# A nanobody at the surface of Peptidase M54

On one side of Peptidase M54, from a Candidatus Bathyarchaeota archaeon, a helix displays a tryptophan among charged side chains, next to the exposed edge of a beta strand. A 119-residue nanobody covers this patch with its binding loops (CDRs) and part of its framework.

Target sequence: MPSLEVLTINMGFKDDDLLEIMWRALNYFPRGLWDKVNYLGDINMKYDVKVRSKKNIYNAFIFNNLIEKIRKIRKMLQMKDLLLAVTCDPVIAIYHRFRFEVEGISQIASLIHDYVSSDVGIVSLFRVNEETASKIVAHGLGHNQGLRHHMEPIDIMYEGLLKHNVLNEGFCNDCIRKMLSQNQEL

Starting nanobody: QLQLVESGGGLVQPGGSLRLSCEASGFTVSDHRMYWYRQAPGKQRELVAQITKGGNTYYADSVKGRFTISRDNAKNTVYLQMNSLRPEDTAIYYCVTNGREGGTYKGYWGKGTPVTVSS

A model of the two together, with the target as the first chain:
Amino acid sequence: MPSLEVLTINMGFKDDDLLEIMWRALNYFPRGLWDKVNYLGDINMKYDVKVRSKKNIYNAFIFNNLIEKIRKIRKMLQMKDLLLAVTCDPVIAIYHRFRFEVEGISQIASLIHDYVSSDVGIVSLFRVNEETASKIVAHGLGHNQGLRHHMEPIDIMYEGLLKHNVLNEGFCNDCIRKMLSQNQEL
Amino acid sequence: QLQLVESGGGLVQPGGSLRLSCEASGFTVSDHRMYWYRQAPGKQRELVAQITKGGNTYYADSVKGRFTISRDNAKNTVYLQMNSLRPEDTAIYYCVTNGREGGTYKGYWGKGTPVTVSS
């Protein structure tokens, strides 16, 4: 029976509320992909940077550093399945963008809430309420199933999921068919 | 063991009301988060409502203001009061909870109770 393999980062707790959020996310998917959550425990990790958000300063992870650490852990554990890492801390991606106005490259920093590849995934629940949290996890896992962003607000793969009132109630029929065609069903 | 038995479904006219019941055995409903899910023909399962251990309630946007989840701890029963029913509420309604079994966290589902909203 397939399970979602979940690791937490710097959360220091064994609270079933998080596992429940993960379980609810699985229920957006067709039966047989992930039916249960296997919790591997919490890992203490050193933060990369401090970031200011309004009146508060937060410790944060740099995305590229974090994803590489999760890959190393997955390799150490000799896992063959997806390893999903979950944190409540901000995860920051830094991009380099060419700007014609100043004939140079500038750095752009963005918050990452989910990134899921074939082998590892990261979900940050920083500033995410409980109801939206399951949809963010499902959104990330949708990428693991090869789904792309849709412009359909009713679909979990809607790119505006965090920016607006989300009206989605699950994956659309095309997304479901794509997931079923790409997986070994069991 | 842990069992959930739904009842109260049926045929109702648009604008009508139904109350679904979920009798639990093998556990105490106030020790668990309890859910109502529904599944219409040809569609995926949809979370409708939930009630936490502490009694806080949450609803899908499609049913807010029309549906109310509640529980009666003395009867070990969870209810879904469905008012102002619409044809799109037609589905099989499932009572659901979750918990640990050994090293994994999984869901427990009732058999479901069908609700049809039709003229």

Every structure and outcome here comes from a computer prediction, with nothing measured. Each nanobody mutant is built on the running best and compared with it. Numbering is sequential along each chain and follows no antibody scheme.

## CDR3 and CDR1 along the helix

Tyr105 to Ile, in CDR3, is predicted to bind worse than the starting design. The tyrosine lies against target Asp16, Leu19, Glu20 and Trp23, while its backbone hydrogen bonds to that of target Val37. Isoleucine may cover less of this surface, though the mutant has no reliable pose to check.

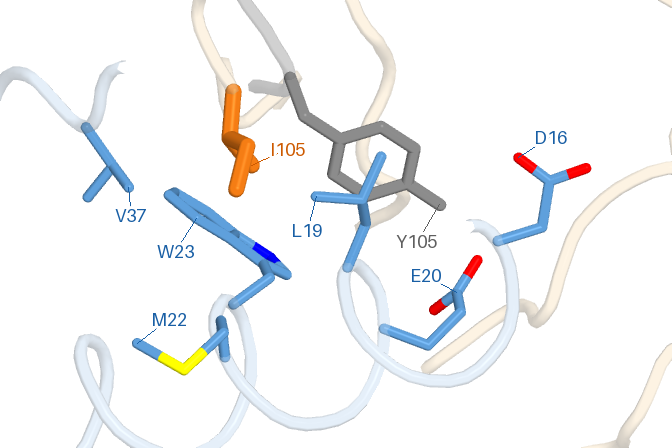
Tyr105 to Ile, with the old side chain gray, the new one orange, and target residues including Leu19 and Trp23 blue. These views use one predicted model apiece and draw its polar contacts as dashes; the description keeps to bonds found in a majority of the models.

Against the running best, the Arg33 to Ser mutant loses on predicted affinity. This CDR1 arginine forms salt bridges with target Glu20 and Glu130. The mutant's placement is uncertain, but a short, neutral serine cannot supply that charge pairing.

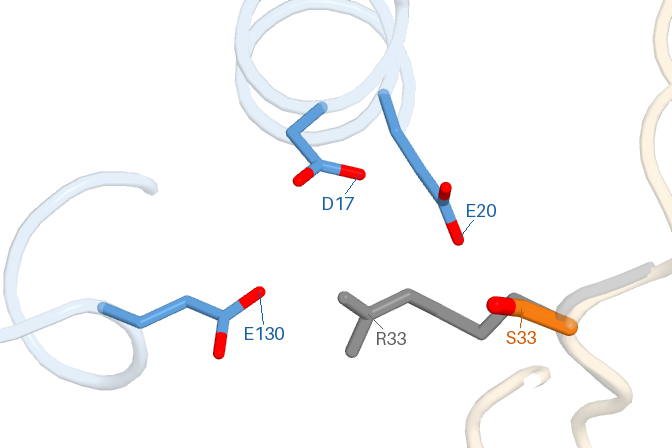
Arg33 to Ser, laid onto the earlier pose beside target Asp17, Glu20 and Glu130.

Changing Gly107 to Ser in CDR3 lowers the computed affinity. The glycine only grazes target Trp23, and the mutant finds no convincing pose. There may be little room for a side chain, or the loop may need glycine's flexibility.

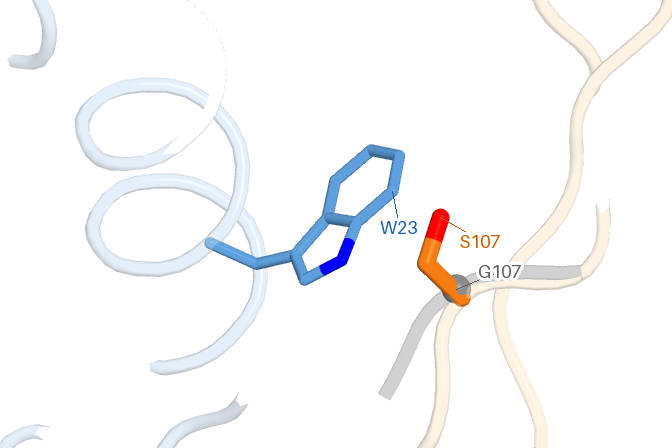
Gly107 to Ser, overlaid on the earlier pose near target Trp23.

With Tyr35 to Phe and Gly103 to Asp, the nanobody is expected to underperform the running best. Tyr35, in CDR1, rests on the helix and hydrogen bonds to target Glu20, while Gly103, in CDR3, brushes target Asn38 and Tyr39. Phenylalanine lacks the hydroxyl and aspartate adds a charge, but without a dependable pose or separate mutants, neither can be blamed.

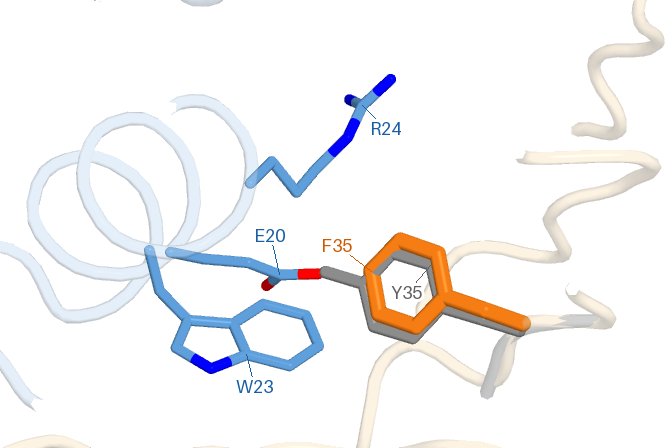
Tyr35 to Phe among target Glu20, Trp23 and Arg24.

## CDR3 between strand and helix

Gly103 to Arg probably makes a better binder, according to the prediction. Where glycine made only glancing contact, Arg103 forms a backbone hydrogen bond with the backbone of target Tyr39. The benefit may therefore come from loop shape more than charge. This mutant becomes the running best.

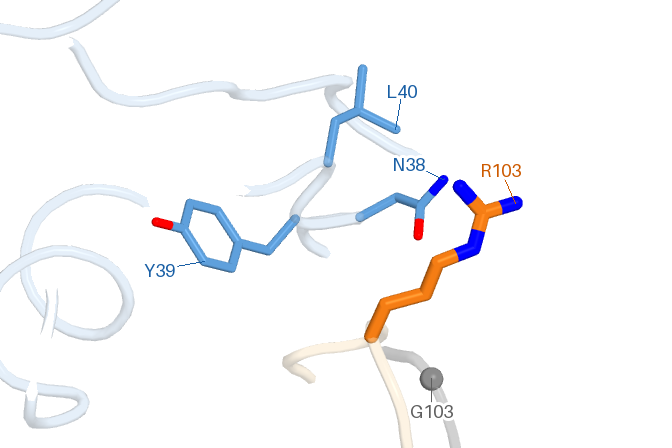
Gly103 to Arg beside target Asn38, Tyr39 and Leu40.

Between the running best and its Arg100 to His mutant, the better predicted binder is the running best. Arginine leans on target Asp16 and Leu19 and forms a salt bridge with the aspartate. Histidine, shorter and mostly neutral, offers only a hydrogen bond to it, apparently a poor trade in this setting.

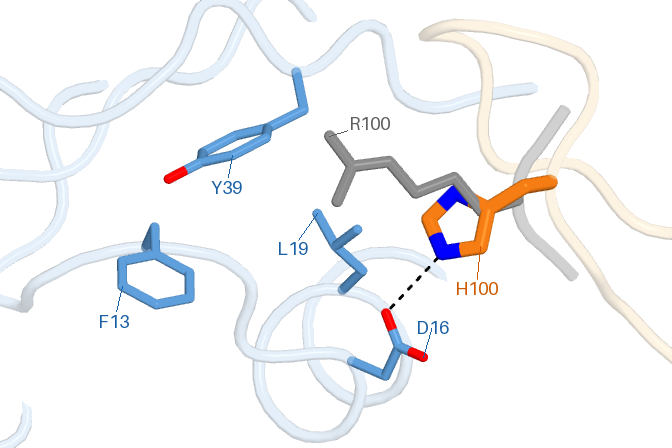
Arg100 to His near target Phe13, Asp16, Leu19 and Tyr39.

Asn98 to Val with Gly107 to Ala is predicted to bind far worse than the running best. Asn98 sits against target Trp23, which Gly107 just reaches. The mutant cannot be placed reliably. The earlier serine result casts suspicion on losing the glycine, though this pair does not isolate it.

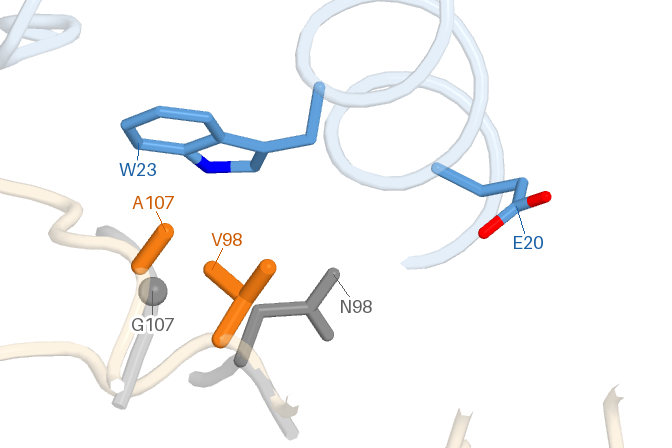
Asn98 to Val and Gly107 to Ala around target Glu20 and Trp23.

The Tyr105 to Asn mutant loses heavily on modelled affinity. No trustworthy pose emerges, but a small polar amide is probably a poor substitute for a ring that covers target Leu19 and Trp23.

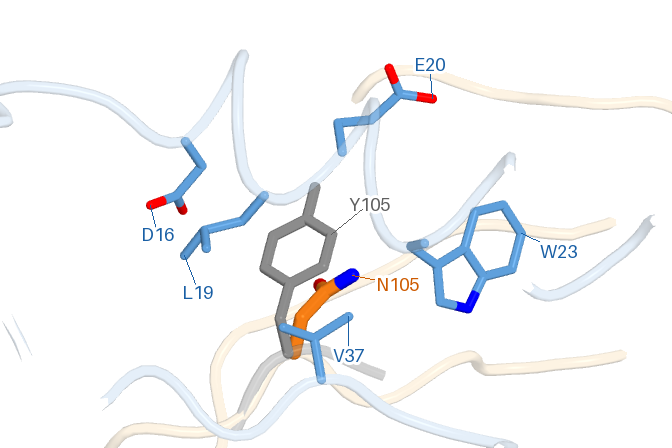
Tyr105 to Asn, laid onto the earlier pose by target Asp16, Leu19, Glu20 and Trp23.

Introducing Thr28 to Ser and Tyr105 to Ile leaves predicted affinity about unchanged, and the pair is not kept. Position 28, in CDR1, makes no lasting contact either way. Ile105 gives up target Asp16 and Glu20 but retains Leu19, Trp23 and the backbone bond to Val37. New hydrogen bonds from nanobody Gln50, Asn98 and Arg103 may compensate. Isoleucine fared worse in the starting design, so its cost seems to depend on the surrounding sequence.

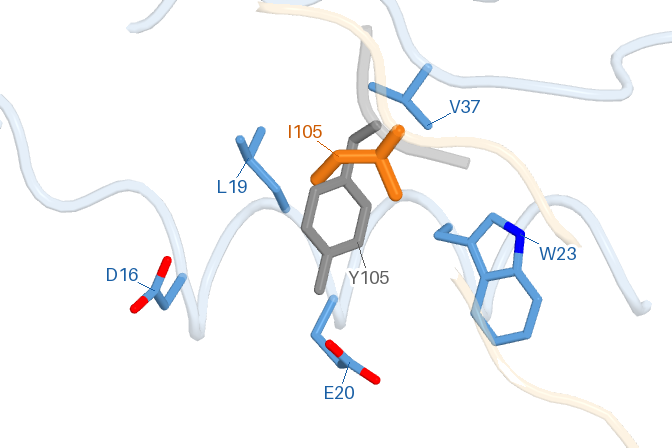
Tyr105 to Ile with target Asp16, Leu19, Glu20, Trp23 and Val37.

Carrying Arg103 to Tyr and Tyr105 to Arg, the nanobody is expected to fall far behind the running best. Both positions had paired with the target's backbone, at Tyr39 and Val37 respectively, and the mutant has no settled pose. A charge beside target Leu19 could be costly, but either mutation may contribute.

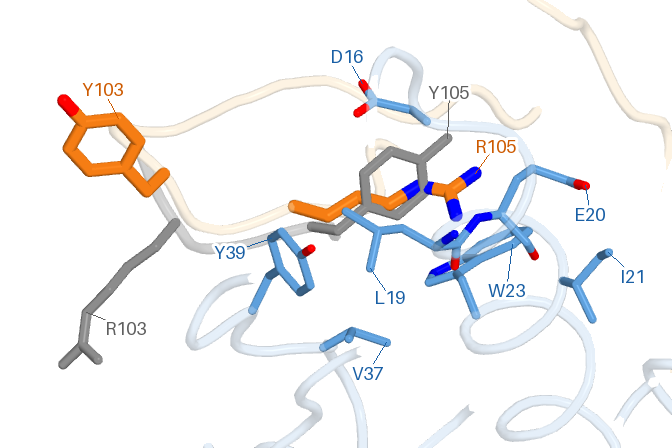
Arg103 to Tyr and Tyr105 to Arg, overlaid on the earlier pose near target Leu19, Trp23, Val37 and Tyr39.

Tyr58 to Thr with Asn98 to Val is computed to be a far better binder, and both mutations are carried forward. Position 58, in CDR2, has no steady contact before or after. Val98 meets target Glu20 as well as Trp23, plausibly giving the tryptophan a better nonpolar partner. Nearby, nanobody Tyr105 trades its contact with those residues for a hydrogen bond to target Asp16, and Arg100 loses its salt bridge. Valine is the tempting explanation, but it is never tested alone and fared badly alongside Ala107.

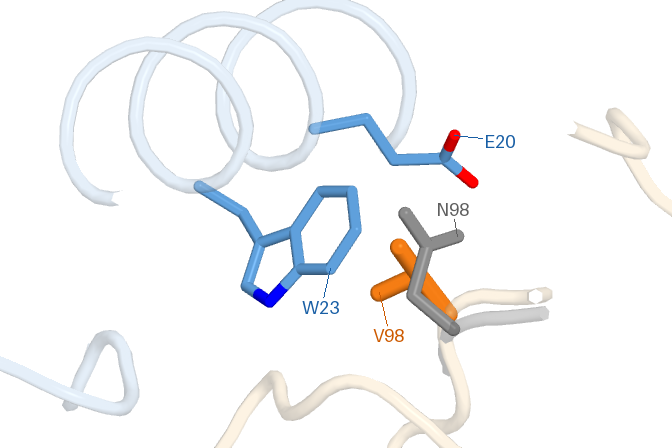
Asn98 to Val beside target Glu20 and Trp23.

Of the running best and its Lys106 to Ile mutant, the better predicted binder is the mutant, which takes over. Lysine scarcely reaches target Trp23 and Lys36, whereas isoleucine settles against Lys36. Replacing a positive charge with a nonpolar group may suit that lysine's hydrocarbon stem, even though nanobody Arg33 loses its salt bridge to target Glu20.

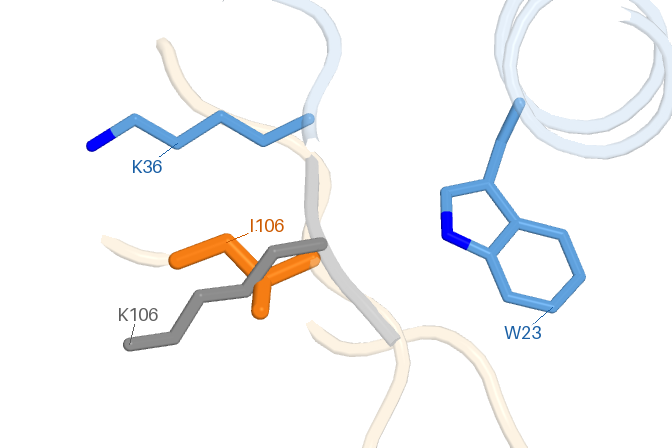
Lys106 to Ile near target Trp23 and Lys36.

## CDR1 and CDR2 around target Arg24

Arg33 to Gln is predicted to bind far worse than the running best. The arginine now forms salt bridges with target Asp17 and Glu130, while glutamine merely rests against Glu20. Nanobody Tyr35 also loses a hydrogen bond to target Arg24. Together with the serine result, this suggests that position 33 needs its positive charge.

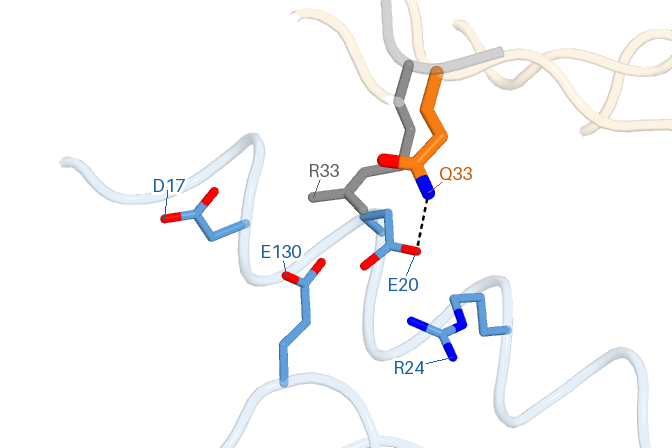
Arg33 to Gln among target Asp17, Glu20, Arg24 and Glu130.

The Gln50 to Phe mutant, in CDR2, loses by a wide margin on computed affinity. Glutamine only skims target Arg24. The ring presses against it, and the hydrogen bond from nanobody Tyr35 to that arginine disappears, so the added bulk may disturb a useful polar arrangement.

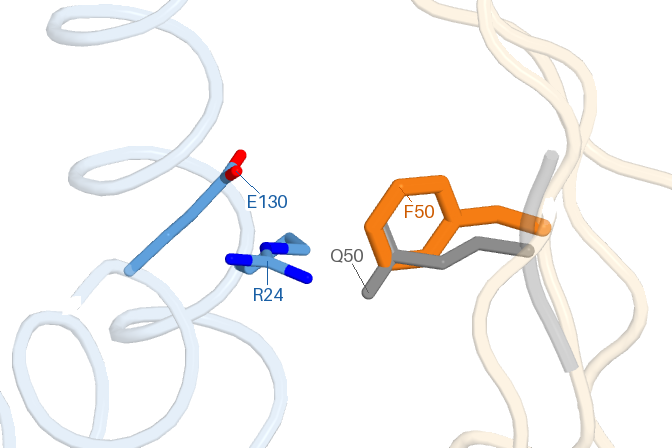
Gln50 to Phe beside target Arg24 and Glu130.

Changing Gln50 to Ala sharply reduces predicted affinity. Alanine makes no stable contact, and nanobody Tyr35 again loses its bond to target Arg24. Bulk alone cannot explain both results, so glutamine's polar tip may help organize its neighbors.

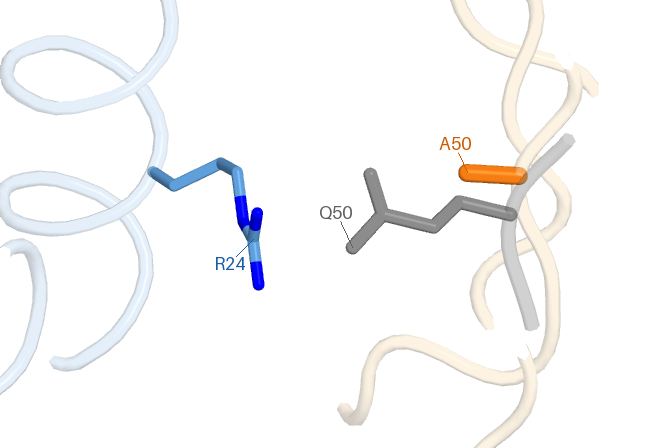
Gln50 to Ala next to target Arg24.

## The strand edge and the helix beside it

With Arg100 to His and Thr104 to Val, the nanobody is expected to outbind the running best, and both mutations are kept. By now Arg100 lies against target Lys14, a like charge. Histidine relieves that pairing and hydrogen bonds to target Asp16 and Glu20, this time with no salt bridge to sacrifice. Val104 touches target Lys36 as threonine did, and the backbone of nanobody Gly102 gains a hydrogen bond to target Lys14. The credit cannot be divided between the mutations.

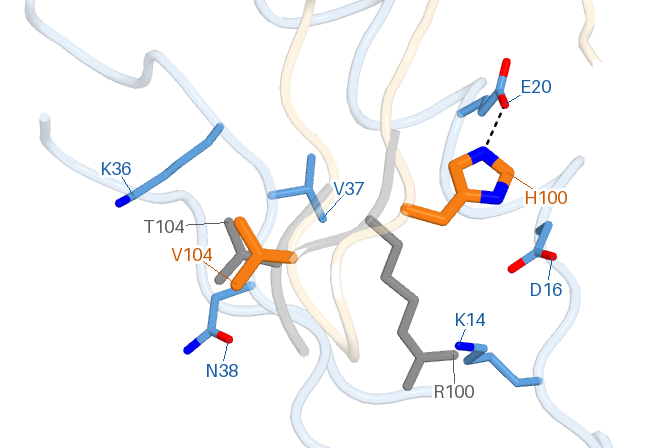
Arg100 to His and Thr104 to Val with target Lys14, Asp16, Glu20 and Lys36.

Gln50 to Trp with Val104 to Tyr is modelled as a far worse binder. Trp50 lies against target Arg24, and Tyr104 extends beyond target Lys36 to Ser3 and Asn38. Meanwhile, the nanobody's framework loses contacts: Tyr37 gives up its hydrogen bond to target Asn27, and Arg45 its bond to the backbone of target Phe29. One or both larger rings may shift how the nanobody sits.

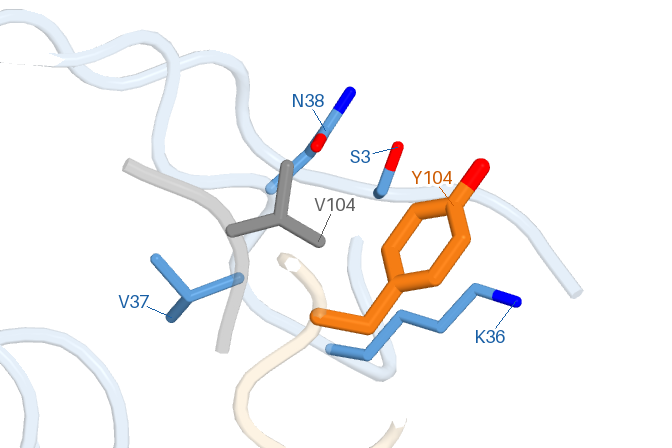
Val104 to Tyr near target Ser3, Lys36, Val37 and Asn38.

## The whole interface

The best design overall carries Tyr58 to Thr, Asn98 to Val, Arg100 to His, Gly103 to Arg, Thr104 to Val and Lys106 to Ile. It has a confidently modelled interface and is predicted to bind far better than the start.

Final nanobody: QLQLVESGGGLVQPGGSLRLSCEASGFTVSDHRMYWYRQAPGKQRELVAQITKGGNTTYADSVKGRFTISRDNAKNTVYLQMNSLRPEDTAIYYCVTVGHEGRVYIGYWGKGTPVTVSS

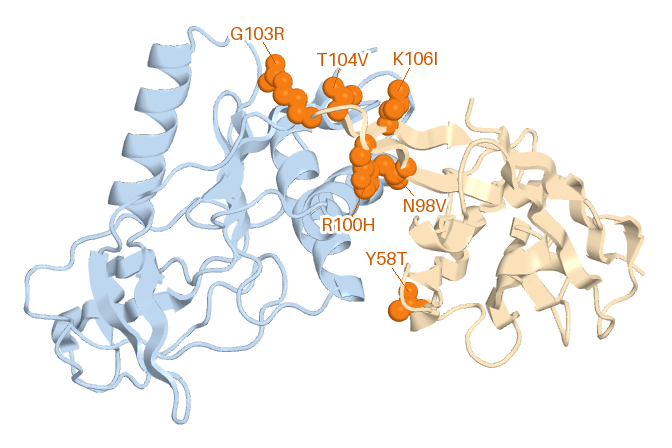
The final complex, with the target pale blue, the nanobody pale orange and the changed side chains as orange spheres.

The predictions favor aromatic and nonpolar side chains around target Trp23, supplied here by nanobody Tyr35, Tyr37, Val96, Val98 and Trp109. Along the strand, they favor backbone pairing from nanobody positions 103 and 105, with tyrosine or, in some settings, isoleucine at 105 covering target Leu19. Nonpolar residues at 104 and 106 sit against target Lys36, with the clearer evidence for Ile106.

For the charged surface, the favored nanobody keeps a positive Arg33 for target Asp17 and Glu130, a polar Gln50 near target Arg24, and hydrogen bonding groups at 35 and 100. The predictions argue against neutralizing position 33, putting alanine or a large ring at 50, making 105 small and polar, or adding a side chain to Gly107.